A histidine near the end of a helix stands out at our site, with leucines and glutamates for neighbours. It belongs to our target, a RecQ mediated genome instability protein 1 N-terminal domain-containing protein from Saprolegniaceae.

Here is the target: MQGLSVSTTRKLFACQLVACQAIPESRSKYTYRGVDLTRAWVQGVIVATEASPQRIALDDGTGIIWVHVENVLKNTRSLSLPIGAYVMVIGPPTGREMLQAHQVMPLSVGREALWWLEVAEYWHLLVPPVIELE

And here is our starting binder, an antibody Fv: VH: QVQLVQSGAEVKKPGASVKVSCKASGYTDDINAIHWVRQAPGQGLEWMGWILINDDRTNYAQKVQGRVTMTADTSTSTAYMDLRSLRSDDTAVYYCARFRILFGNHVWGQGTTVTVSS VL: DIVMTQTPLSLSVTPGQPASISCKSSQSVVYLGIFTLLYWYLQKPGQPPQLLIYEASNRHSGVPDRFSGSGSGTDFTLKISRVEAEDVGIYYCMQFKYGRATFGQGTKVEIK

Every structure and binding verdict here comes from a computed model, with nothing measured. Numbering runs sequentially along each chain.

That histidine, target His124, initially meets heavy-chain Ile101 and light-chain Tyr31 and Phe96. A script makes each candidate by changing the best design so far, which we call the template.

## Candidate 1

We begin with light-chain F35M, and predicted affinity rises relative to the starting template. Methionine rests against target Leu117 and Ala120, as phenylalanine does, but the binder shifts. Heavy-chain Leu102 now reaches target Glu118 and Glu121, bonding to the latter through its own backbone, while salt bridges to target Asp36 and Glu118 disappear. Perhaps the flexible side chain permits this resettling. We carry the change forward.

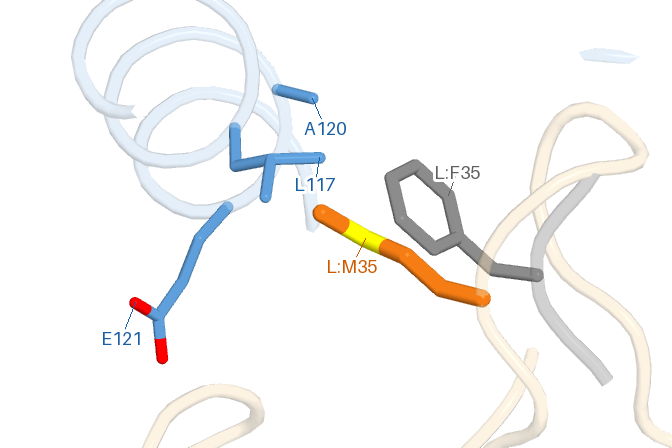
Light-chain F35M is shown with the old side chain gray, the new one orange, and target Leu117, Ala120 and Glu121 blue. These views use one predicted model apiece and draw its polar contacts as dashes; the text goes by what most predictions agree on, which may be fewer bonds.

## Candidate 2

Following heavy-chain I31L with light-chain Y31F and L37F, the antibody is predicted to bind far more weakly. In the template, heavy-chain Ile31 grazes target Tyr122, and both light-chain residues lie against target His124. Light-chain Tyr31 also hydrogen-bonds to the backbone of target Ala120. Losing its hydroxyl may matter, but with no reliable pose we cannot divide the blame. The template stays.

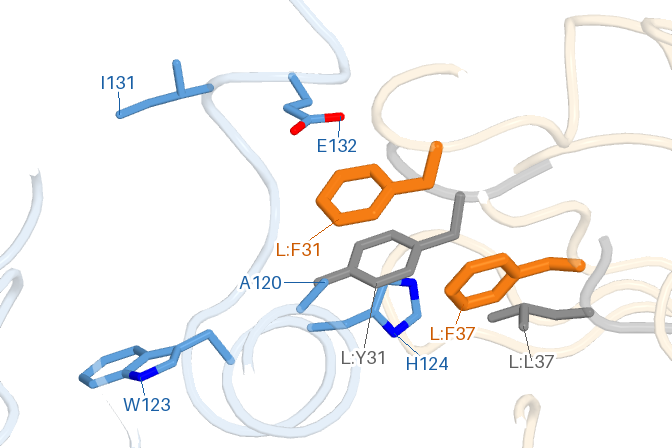
Light-chain Y31F and L37F appear with target Ala120, Trp123 and His124.

## Candidate 3

On this prediction, heavy-chain R57N with light-chain Y31F and F96T would make binding much weaker. Heavy-chain Arg57 only brushes the target, whereas both aromatic residues press on target His124. The model cannot place this candidate confidently. Y31F again comes under suspicion, though again in company, and we keep none of these changes.

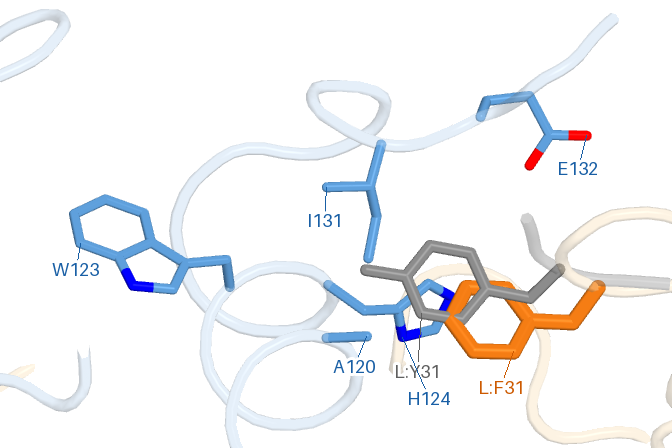
Light-chain Y31F is drawn with target Ala120, Trp123 and His124.

## Candidate 4

With heavy-chain L102D, affinity is expected to fall sharply. The leucine, in CDR-H3, lies across target Leu117, Glu118 and Glu121. Aspartate keeps only the Leu117 contact, the backbone hydrogen bond to Glu121 goes, and the pose moves. A carboxylate probably suits neither the greasy leucine nor the negative glutamates. We stay with the template.

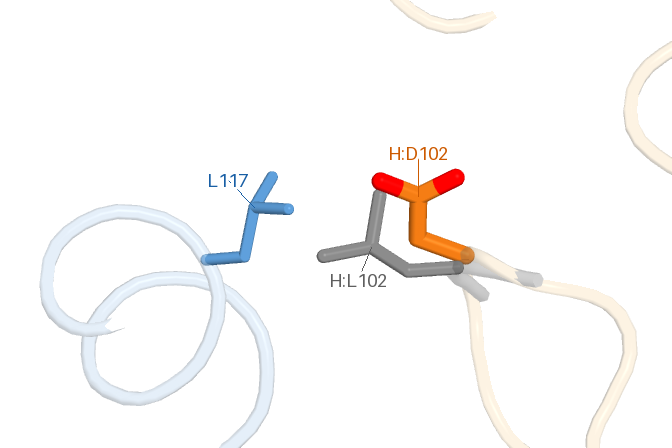
Heavy-chain L102D is shown with target Leu117, the old binder overlaid on the new pose.

## Candidate 5

Next come heavy-chain W50I and L102R with light-chain G99Y; predicted affinity drops far below the template's. These replace the ring against target Leu125, the leucine along the helix, and a glycine skimming target His124 and Leu125. Arginine might seem a natural partner for the target's glutamates, but no trustworthy pose emerges to show what any one change does. We discard all three.

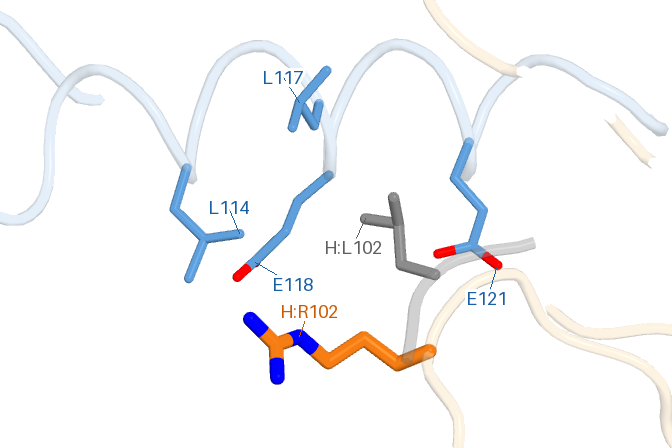
Heavy-chain L102R, laid onto the template's pose, appears with target Leu114, Leu117, Glu118 and Glu121.

## Candidate 6

After heavy-chain N54L and D55N with light-chain L37Y, modelled binding is much weaker. Heavy-chain Asn54 hardly reaches target Thr8, but neutralizing Asp55 on that chain sacrifices a salt bridge to target Arg10. The new light-chain tyrosine might also crowd target His124. Without a dependable pose, both explanations remain guesses, and the template stands.

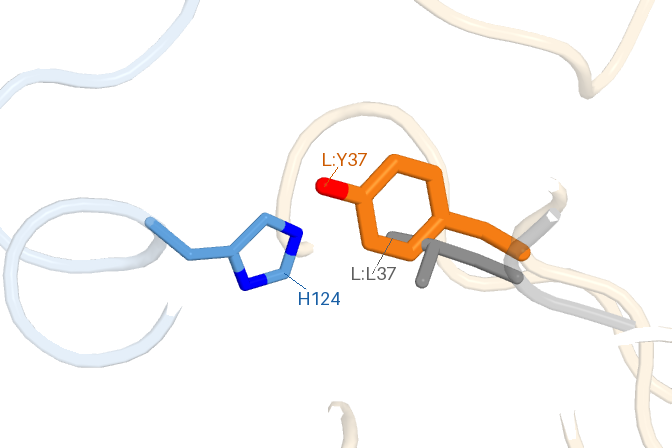
Light-chain L37Y, placed on the template's pose, is shown with target His124.

## Candidate 7

By this prediction, light-chain L37P would weaken binding greatly. The leucine sits against target His124, and the proline candidate has no convincing placement. Proline restricts the backbone and lacks an amide hydrogen, so the cost may come from distorting CDR-L1 as much as from losing a contact. We keep leucine.

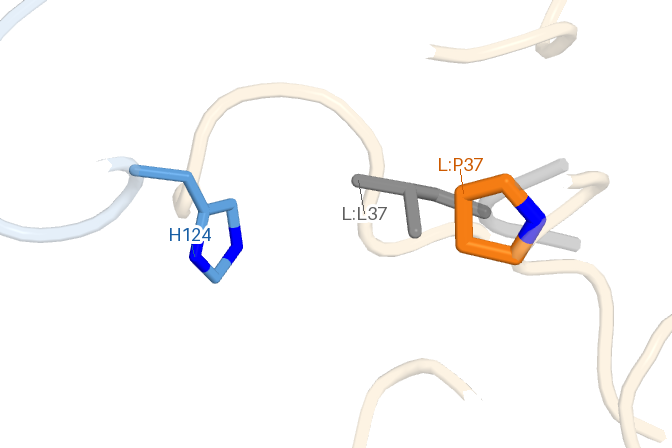
Light-chain L37P is drawn with target His124.

## Candidate 8

In the event of heavy-chain A33I, computed affinity will probably decrease steeply. Alanine only just reaches target Leu125, so a larger hydrophobic group looks inviting. Yet the model settles on no clear pose. Perhaps a branched side chain has no room here, though the contacts cannot tell us. Alanine stays.

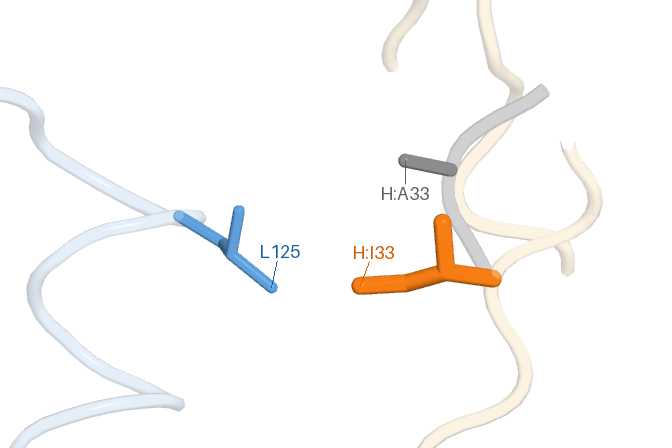
Heavy-chain A33I appears with target Leu125.

## Candidate 9

Now take heavy-chain T28S with light-chain F96I and Y98R; predicted affinity roughly matches the template's. Heavy-chain position 28 has no lasting target contact either way. Light-chain Ile96 preserves both the packing and the backbone hydrogen bond with target His124, suggesting that a ring is optional there. Light-chain Arg98 gives up target Pro129, which light-chain Leu32 picks up, possibly in compensation. The template is unchanged.

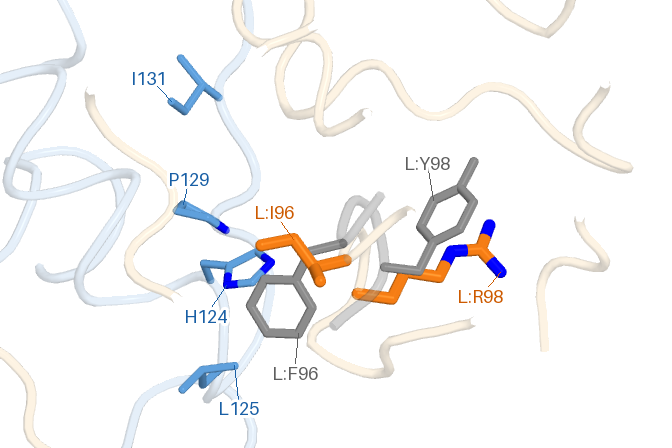
Light-chain F96I and Y98R are shown with target His124, Leu125 and Pro129.

## Candidate 10

Following heavy-chain L102Y, the antibody is expected to bind more weakly. Tyrosine still touches target Leu117 and Glu121 and adds a hydrogen bond to Glu118, but loses the backbone bond to Glu121. The shifted pose gives heavy-chain Asn32 new hydrogen bonds while bringing heavy-chain Asp30 near the like charge of target Glu118. As with aspartate, disturbing leucine's fit seems costly, so we leave this change behind.

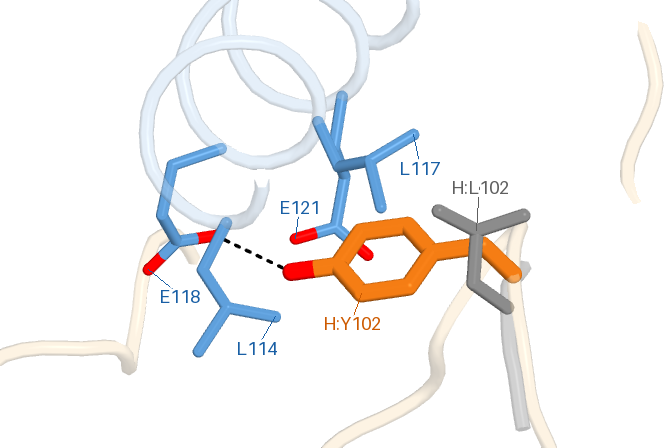
Heavy-chain L102Y appears with target Leu117, Glu118 and Glu121, the old binder overlaid on the new pose.

## Candidate 11

On this prediction, heavy-chain F99L with light-chain G99K would make binding stronger. The heavy-chain position makes no consistent target contact before or after. Where glycine merely skims the surface, light-chain Lys99 lies against target Leu125 and hydrogen-bonds to the backbone of Leu126. Light-chain Tyr31 also regains a bond to target His124's backbone, although light-chain Leu37 loses touch with that residue. Lysine's hydrocarbon stem and polar tip plausibly suit this helix end, but the changes come together, and we carry both forward.

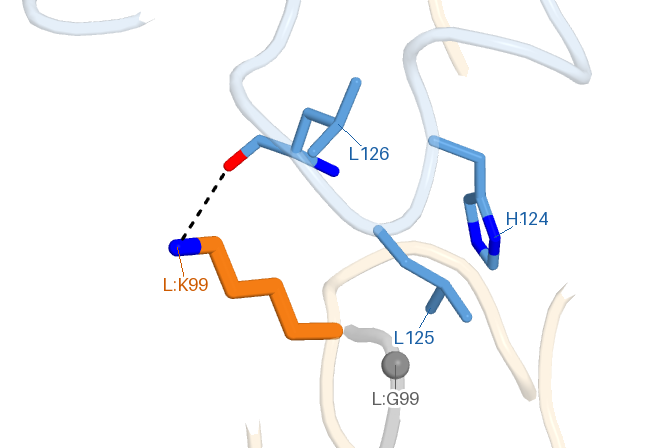
Light-chain G99K is drawn with target His124, Leu125 and Leu126.

## Candidate 12

With light-chain K97L, predicted affinity will probably stay about where it is. Both residues bond to target His124 through their backbone, which may explain why the side chain matters little. Light-chain Tyr98 gains contact with target Pro128, to no clear benefit. We retain the template.

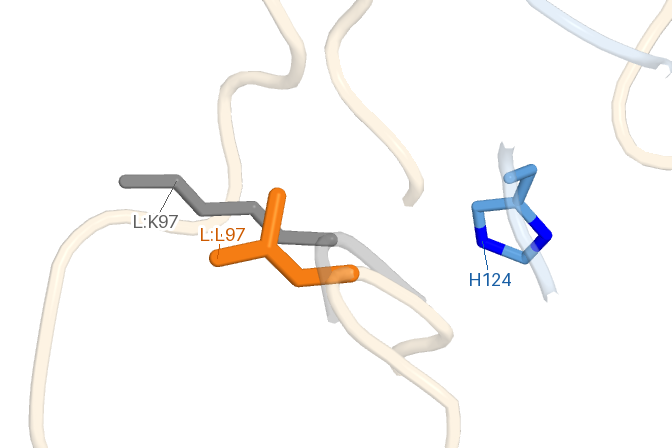
Light-chain K97L is shown with target His124.

## Candidate 13

Here we have light-chain M35F and K99G; computed affinity falls well below the template's, a large loss. Phenylalanine keeps target Leu117 and adds Ala120. Glycine trades lysine's contacts with target Leu125 and Leu126 for a bond between its backbone and His124's, while heavy-chain Leu102 loses its hold on target Glu121. This is the starting design plus heavy-chain F99L, so that change alone seems unable to account for our gains. We keep neither reversal.

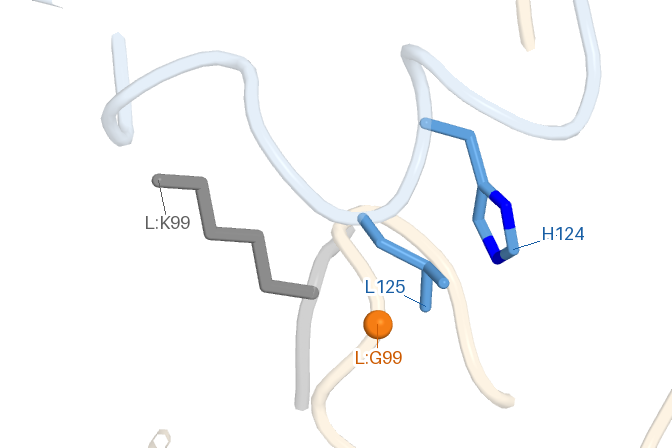
Light-chain K99G appears with target His124 and Leu125, the old binder overlaid on the new pose.

## Candidate 14

Following light-chain M35F, N58K and K97L, the antibody is predicted to bind more strongly. Phenylalanine keeps methionine's contact with target Leu117 and adds Trp116, a natural partner for a ring. Light-chain position 58 still has no stable target contact, and position 97 keeps its backbone bond. Heavy-chain Arg100 recovers its salt bridge to target Glu118. No single change can claim the gain, but the preference at light-chain position 35 appears to depend on context. We adopt all three.

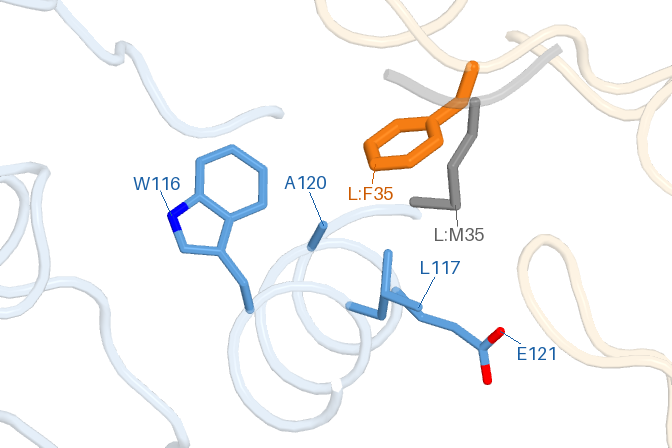
Light-chain M35F is drawn with target Trp116, Leu117, Ala120 and Glu121.

## What this target wants

Candidate 14 is our best overall, predicted to bind far better than the start. It carries heavy-chain F99L and light-chain N58K, K97L and G99K.

Here is its sequence: VH: QVQLVQSGAEVKKPGASVKVSCKASGYTDDINAIHWVRQAPGQGLEWMGWILINDDRTNYAQKVQGRVTMTADTSTSTAYMDLRSLRSDDTAVYYCARLRILFGNHVWGQGTTVTVSS VL: DIVMTQTPLSLSVTPGQPASISCKSSQSVVYLGIFTLLYWYLQKPGQPPQLLIYEASKRHSGVPDRFSGSGSGTDFTLKISRVEAEDVGIYYCMQFLYKRATFGQGTKVEIK

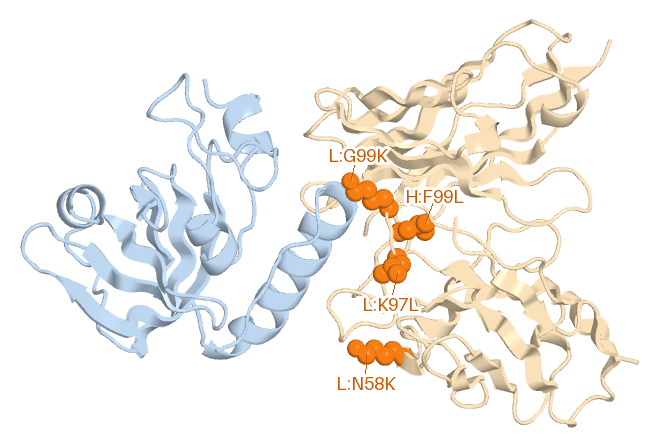
The whole final complex shows the target in pale blue and the binder in pale orange, with side chains that differ from the start as orange spheres.

The predictions favor surrounding target His124 with light-chain Tyr31, heavy-chain Ile101 and a hydrophobic residue at light-chain position 96. Light-chain positions 96 and 97 bond to it through their backbones and tolerate some substitution.

Along the helix, they favor leucine at heavy-chain position 102, heavy-chain Arg100 opposite the target's glutamates, and methionine or phenylalanine, according to context, at light-chain position 35. Around target Leu125 and Leu126, the favored design uses the hydrophobic heavy-chain Trp50 and Leu52 and the long, polar-tipped light-chain Lys99, while heavy-chain Asp55 pairs with target Arg10.

The predictions argue against aspartate or tyrosine at heavy-chain position 102, isoleucine at heavy-chain position 33 and proline at light-chain position 37. More tentatively, since it is never tested alone, they discourage removing the hydroxyl of light-chain Tyr31.